# A nanobody against a CheW-like domain-containing protein

The surface covered by this nanobody lay on a CheW-like domain-containing protein from a Pseudomonadota bacterium. It ran from a hydrophobic patch on the target's strands, past an arginine, to a loop presenting a proline and a phenylalanine. All structures and binding effects described here were computed, not measured.

Target sequence: MSGNLGHMLPSLSSTTLEVVIFFAGGQRCAMEARQVRALRPLFQEDNENYPAIDPLLGLPEQNKASSHRQILTIRLPESDVELSVAAPVELRELACDLIHPLPDLVAARTQLRGLCALVMETDGLTLIFDLRNLFTDF

Starting nanobody (115 residues): QVQLQESGGGLVQAGGSLRLSCAVSGISLSSFSSYWYRQAPGKQRELVAIIEIDGTTQYADSAKGRFTISRDNTKNTVYLQMDNLKPEDTAVYYCNALDIANDYWGQGTQVTVSS

Modelled complex:
């Protein structure tokens, strides 16, 4: 029998961040799940009634892709905002040690509104946004 | 495991009726809003009907007055009654249960409406 279990018991971390994953401008993006109040589907005839999230983040709006649209309701301090987003939208937990704040030079130069951190995972780069200040005129 | 299984599709003449069923296991439909979508060949999947947790229903303009969504929580099943069918209703119909954490889909059932 193997007698040493210390190397087989990794530290269980409570230091994860729950995020909502979505795609905007061809990029995988995330925001903290607590900023999201709701996700609901959208009838085809209502597609133009909601602003798309992509240009609000400073990302190009994708052409009319084949996926259906959903409405993401974002919590803001004074009122909620409803934005259209391409399906799918996923809830995931990210290990906090994989989250890297923007380097100072990048933070000073970024044109992506609300971008605050990056995560590199085996399946690619994820852009993390904080939307609290995006609508500061509310 | 969560499974959504559609049934009740088939071939029907224009003006006829079909009742679609979506039997669900692994989750309780009383805790989810449920949806019917359809996808015609060469078109995007589109939302057809909503039944919310509280039983409130909503319909796409193309379905109003002809389709009725309902739910039987004791059978954990969602239904779509489709009346006065038209050839433009020809599509694969999918049921869906959605919340922020979960997006569950069935495999679809074919509905074909002949003129």

Numbering is sequential along each chain and follows no antibody scheme. In the starting model, binder Leu98, Ile100 and Ala101 of CDR3 covered target Val20, Val36, Leu39, Arg40 and Leu91. Binder Tyr35, Leu47, Ile50, Gln58 and Ala60 gathered around target Pro41 and Phe43. Each mutant was made from, and compared with, the best design up to that point, called the baseline.

## CDR2 and the target's Phe43 loop

Relative to the baseline, E52P probably bound far worse. Binder Glu52 had no lasting contact with the target, and with proline there the nanobody could not be placed reliably. Proline restricts the backbone and might have disturbed CDR2 in this sequence, but the contacts offered no explanation.

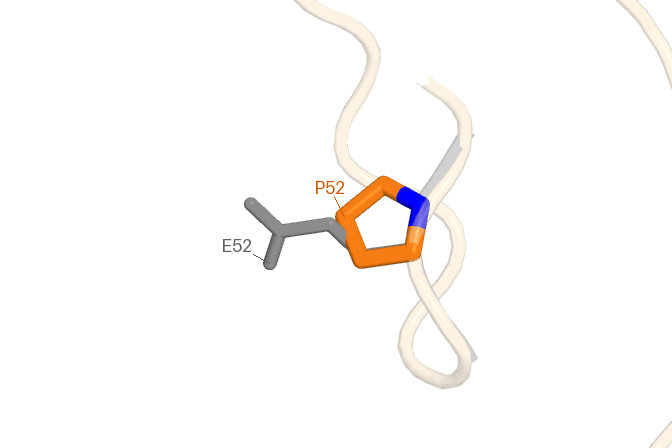
E52P is laid onto the earlier design's pose, with the old side chain gray and the new one orange; target residues, blue in other close-ups, are too distant to be drawn. Dashes in these pictures mark polar contacts in a single prediction; a bond that most other predictions lack is treated as absent in the text.

I50R made the binder stick less tightly in the prediction. Binder Ile50 had rested against target Phe43. Arginine kept that contact and added a hydrogen bond to the backbone of target Pro41, but it also brought a positive charge near target Arg40. Repulsion, or the cost of a charge in a nonpolar spot, may have outweighed the new bond.

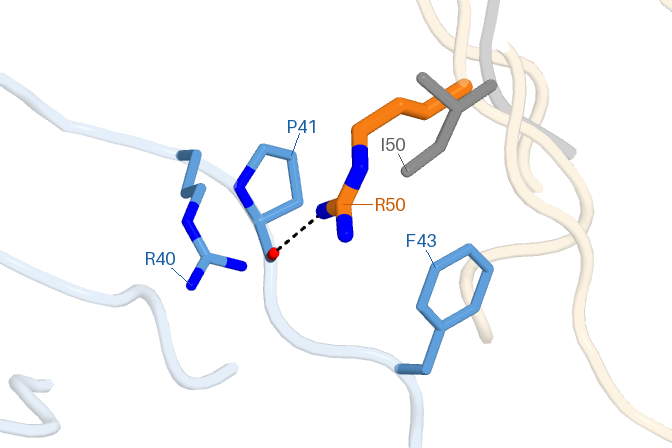
I50R is shown with target Arg40, Pro41 and Phe43.

When I50A was set against the baseline, its computed binding was about the same. Alanine still reached target Phe43, suggesting that a small nonpolar side chain was enough in this background. The starting design remained the baseline.

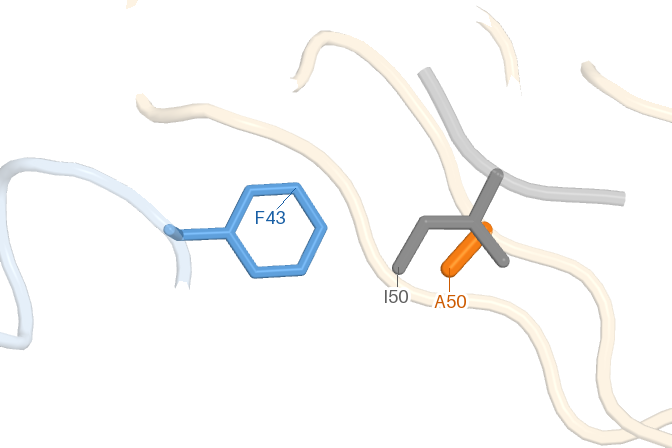
I50A is shown with target Phe43.

## The aspartates of CDR3

Compared with the baseline, D103H was predicted to bind far worse. Binder Asp103 made no consistent contact with the target, yet the histidine mutant had no dependable binding arrangement. The aspartate may have supported the shape of CDR3, although the contacts could not show this.

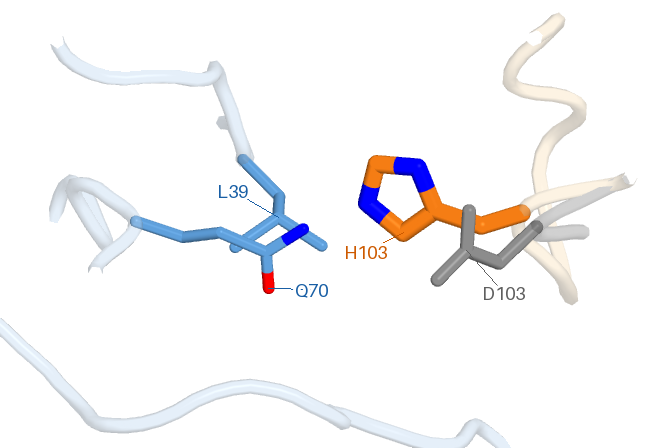
D103H is laid onto the earlier design's pose beside target Leu39 and Gln70.

D99I greatly loosened the binder's modelled hold. Binder Asp99 only grazed target Leu39, and although isoleucine is a natural partner for leucine, no convincing complex emerged. As with position 103, a role within the binder's own loop was plausible but unproven.

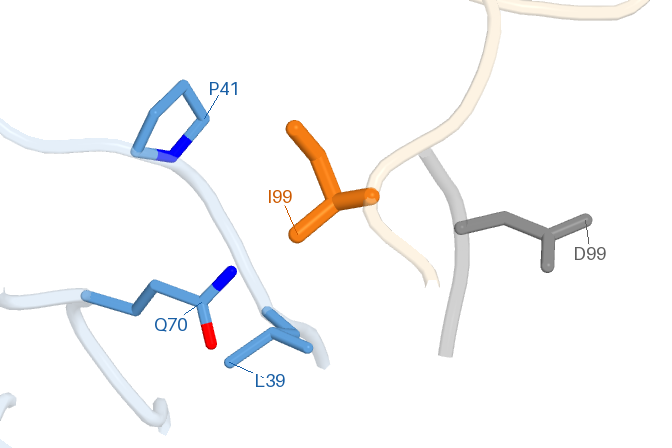
D99I is laid onto the earlier design's pose beside target Leu39, Pro41 and Gln70.

## Binder tyrosines near target Pro41 and Phe43

The Y59L mutant was compared with the baseline, and its predicted binding was indistinguishable. Tyrosine and leucine alike merely brushed target Phe43, so the aromatic ring apparently contributed little to the interface. The mutation was not kept.

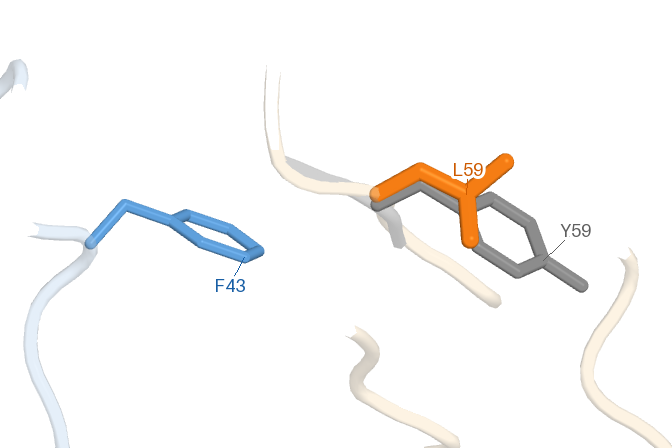
Y59L is shown with target Phe43.

Relative to the baseline, Y35H was expected to bind better. Histidine lay against target Pro41, as tyrosine had, and binder Ile50 now reached that proline too. Binder Gln44 lost its hydrogen bond to the backbone of target Ala65. The smaller ring may have let the binder settle more closely around the proline while still offering it a flat face. Y35H was carried forward as the new baseline.

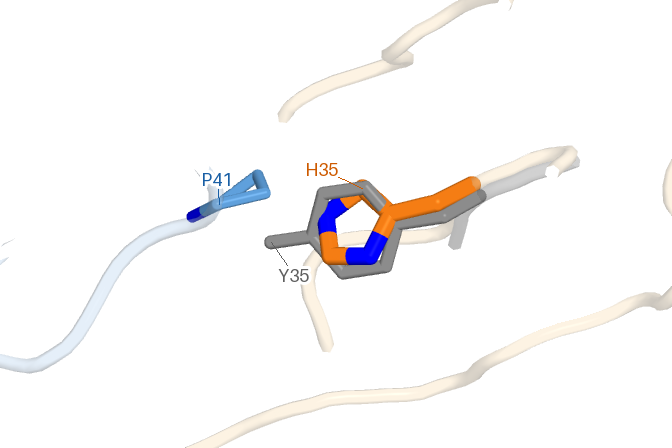
Y35H is shown with target Pro41.

## Around target Leu39 and Arg40

L98Y made the binder stick far less tightly in the model. Binder Leu98 had nestled against target Leu39 and Arg40, whereas tyrosine met only Leu39, and binder Ala101 came away from target Leu91. The larger, rigid ring probably fitted poorly and shifted CDR3.

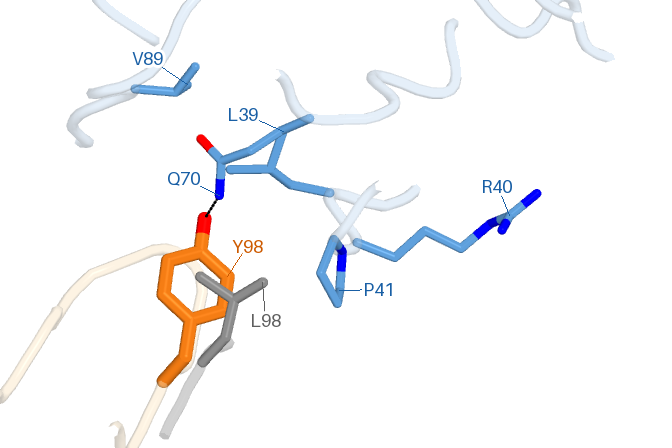
L98Y is shown with target Leu39, Arg40, Pro41, Gln70 and Val89.

E52P, now made alongside His35, was set against the baseline, and its computed binding was superior. Where binder Glu52 had no stable partner, proline leaned on target Arg40. Binder Ser33 also met that arginine, and binder Gln58 formed a hydrogen bond with target Tyr50, although binder Ala101 left target Leu91. The same mutation had fared far worse alongside Tyr35, so its value appeared to depend on how position 35 seated the binder. The baseline now carried Y35H and E52P.

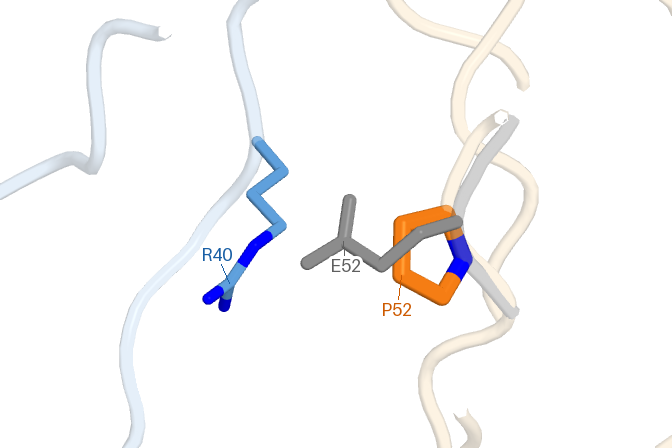
E52P is shown with target Arg40, with the old binder laid onto the new pose.

Against this baseline, I100N was predicted to bind far worse. Binder Ile100 had sat among target Val20, Val36 and Leu39, and with asparagine no trustworthy placement was found. An amide gives up hydrogen bonds to water when buried, and these hydrocarbon side chains presumably offered nothing in exchange.

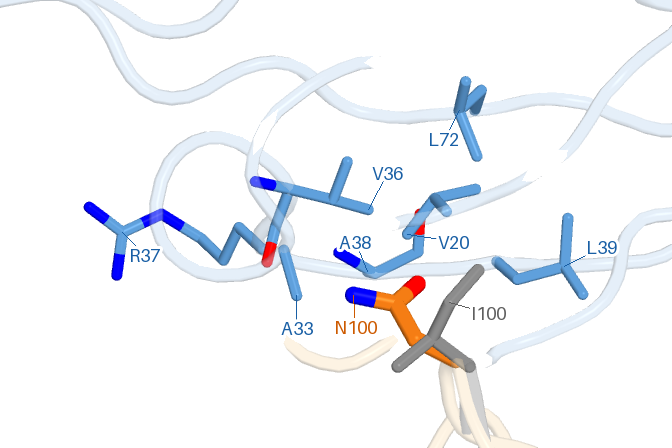
I100N is laid onto the earlier design's pose among target residues including Val20, Val36, Leu39 and Leu72.

S33D weakened the binder's predicted grip. Binder Ser33 had touched target Arg40, but aspartate formed no salt bridge or other persistent contact. Binder Pro52 also lost target Arg40, binder Gln58 lost target Tyr50, and binder Ile100 lost target Val36. New framework contacts appeared, suggesting that the nanobody had shifted to a less favorable position.

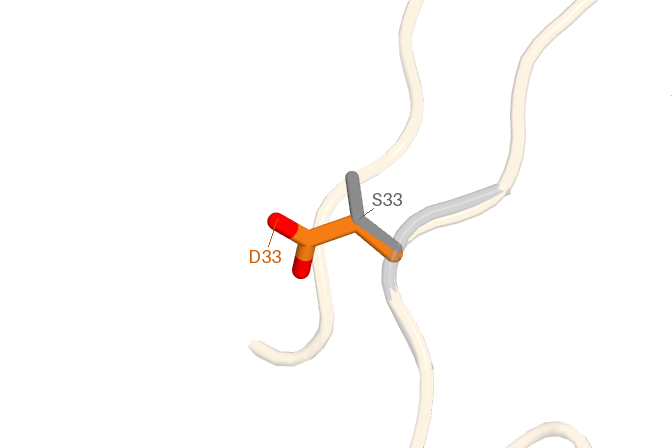
S33D is shown with the old binder laid onto the new pose and no target residue near enough to be drawn.

Weighed against the baseline, I100T showed inferior computed binding. Threonine kept the contact with target Val20 but lost Val36 and Leu39, while binder Ala101 regained target Leu91. Threonine branches like isoleucine and retains a methyl group, which may explain why it cost less than asparagine.

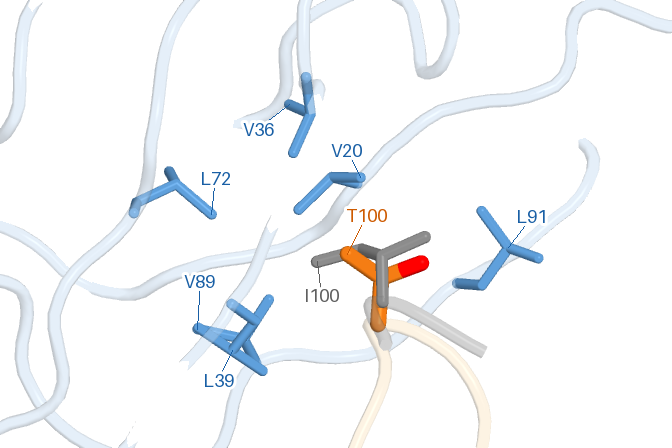
I100T is shown with target Val20, Val36, Leu39, Leu72, Val89 and Leu91.

## From target Tyr50 across to Arg40

Relative to the baseline, Q58I was expected to bind about equally well. Binder Gln58 had lain against target Phe43 and hydrogen-bonded to target Tyr50. Isoleucine kept only the Phe43 contact, while binder Ala101 returned to target Leu91. The hydrogen bond therefore seemed replaceable, and the baseline was unchanged.

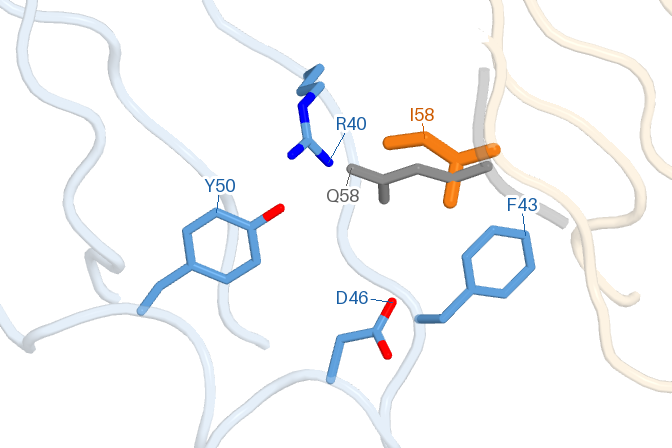
Q58I is shown with target Arg40, Phe43, Asp46 and Tyr50.

Put simply, L98G made the modelled binder stick less tightly. Glycine lost the leucine's contact with target Arg40 and scarcely reached target Leu39, and binder Ile100 slipped off target Val36. Together with the tyrosine mutant, this suggested that position 98 needed enough bulk to fill the space without crowding it.

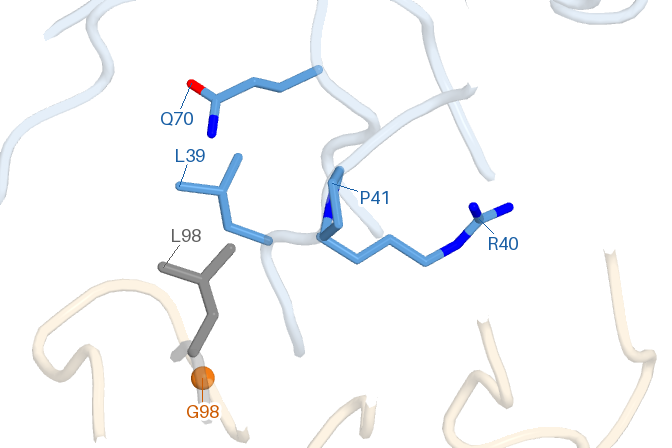
L98G is shown with target Leu39, Arg40, Pro41 and Gln70.

When Q58E was set against the baseline, their predicted binding could not be told apart. Glutamate preserved the contacts with target Phe43 and Tyr50 and added a salt bridge to target Arg40, while binder Ile100 and Ala101 reached target Leu91. The new charge also lay near target Asp46, whose repulsion may have cancelled the gains. Binder Gln58 was retained.

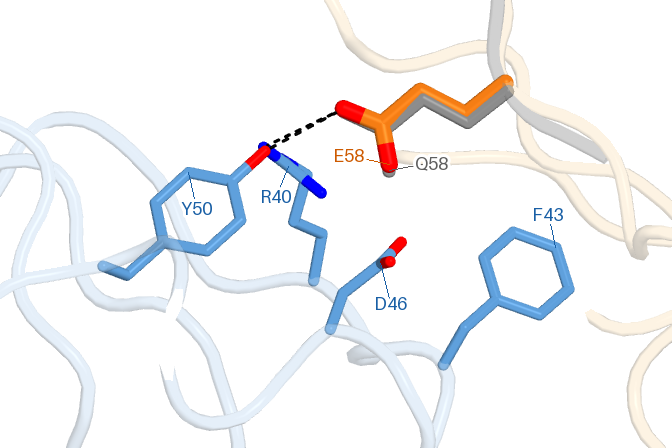
Q58E is shown with target Arg40, Phe43, Asp46 and Tyr50.

Compared with the baseline, P52Q was predicted to bind much the same. Glutamine rested on target Arg40 as proline had, and binder Ile100 and Ala101 picked up target Leu91. With binder His35 present, an uncharged residue against the arginine may have mattered more than proline's rigidity. Binder Pro52 stayed.

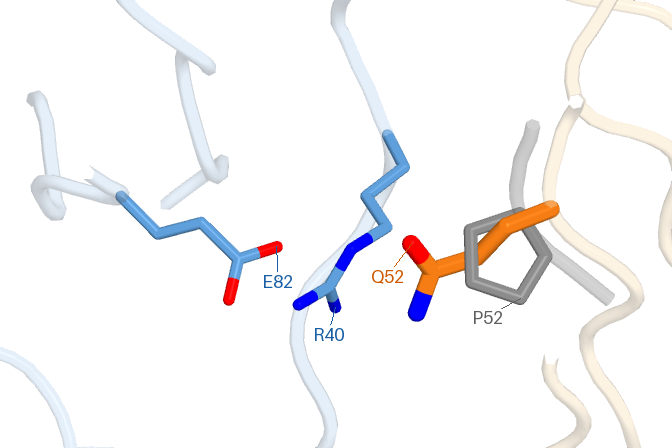
P52Q is shown with target Arg40 and Glu82.

## Binder position 50 over target Pro41 and Phe43

I50S left the binder sticking far less tightly in the prediction. Binder Ile50 had spanned target Pro41 and Phe43, but serine touched only Phe43. Binder Ser33 and Pro52 both parted from target Arg40, and binder Gln58 lost its bond to target Tyr50. Since alanine had been tolerated, polarity was a likelier cause than size, though alanine was tested on the starting design.

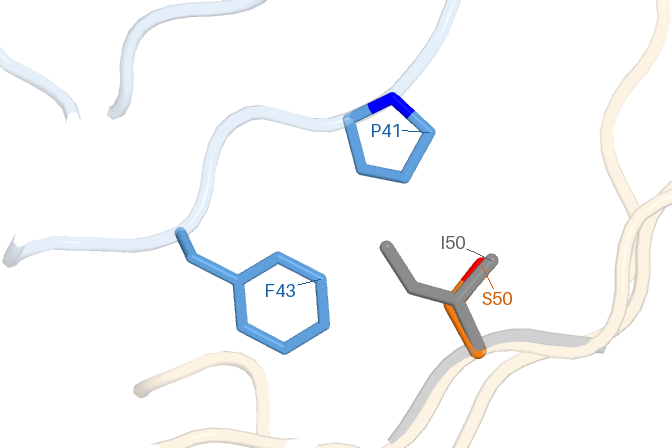
I50S is shown with target Pro41 and Phe43, with the old binder laid onto the new pose.

The I50L mutant was set against the baseline, and its computed binding was comparable. Leucine kept target Phe43 but lost Pro41, and the bond from binder Gln58 to target Tyr50 disappeared. Binder Ile100 and Ala101 gained target Leu91. Unlike serine, leucine left the neighboring contacts with target Arg40 intact, consistent with a preference for nonpolar side chains here. It was not adopted.

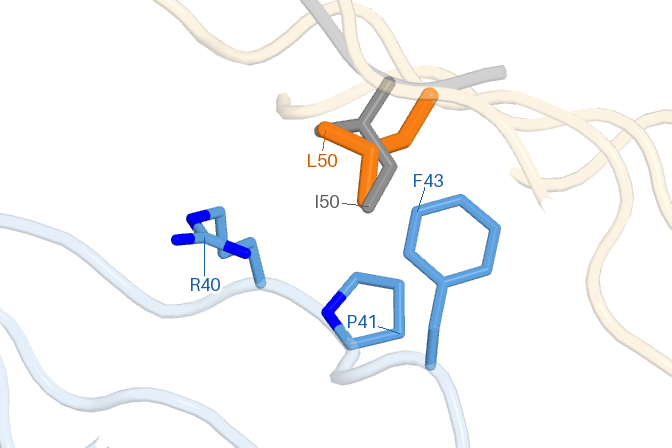
I50L is shown with target Arg40, Pro41 and Phe43.

## The interface as a whole

The best design carried Y35H and E52P. It was predicted to bind far better than the starting nanobody, with moderate confidence in the modelled interface.

Final nanobody: QVQLQESGGGLVQAGGSLRLSCAVSGISLSSFSSHWYRQAPGKQRELVAIIPIDGTTQYADSAKGRFTISRDNTKNTVYLQMDNLKPEDTAVYYCNALDIANDYWGQGTQVTVSS

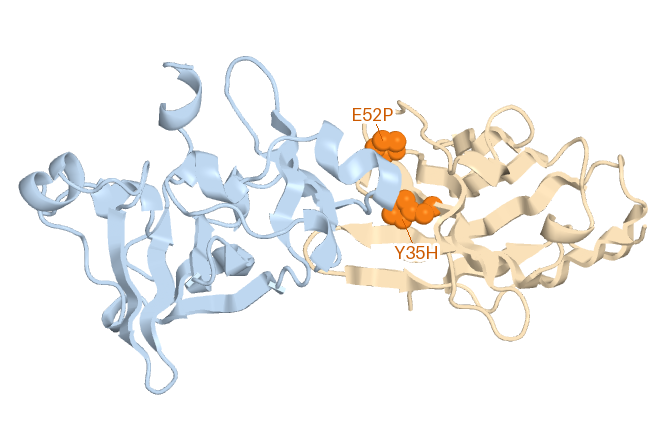
The whole final complex is shown with the target pale blue, the binder pale orange and the side chains changed by Y35H and E52P as orange spheres.

The predictions favored a binder that covered the nonpolar areas on either side of target Arg40. On the strands, binder Ile100 against target Val20, Val36 and Leu39 did better than polar replacements, and binder Leu98 against target Leu39 and Arg40 did better than a large ring or no side chain. Over target Pro41 and Phe43, the models preferred histidine to tyrosine at binder position 35 and an aliphatic residue at position 50. Once His35 was present, they favored proline or glutamine at position 52 against target Arg40, with serine kept at position 33.

Binder positions 58 and 59 tolerated the changes tried, and an added hydrogen bond or salt bridge did not guarantee better predicted binding. The predictions argued against polar or charged residues at binder position 50, polar ones at 100 and aspartate at 33. They also favored leaving binder Asp99 and Asp103 in place, however little those residues touched the target.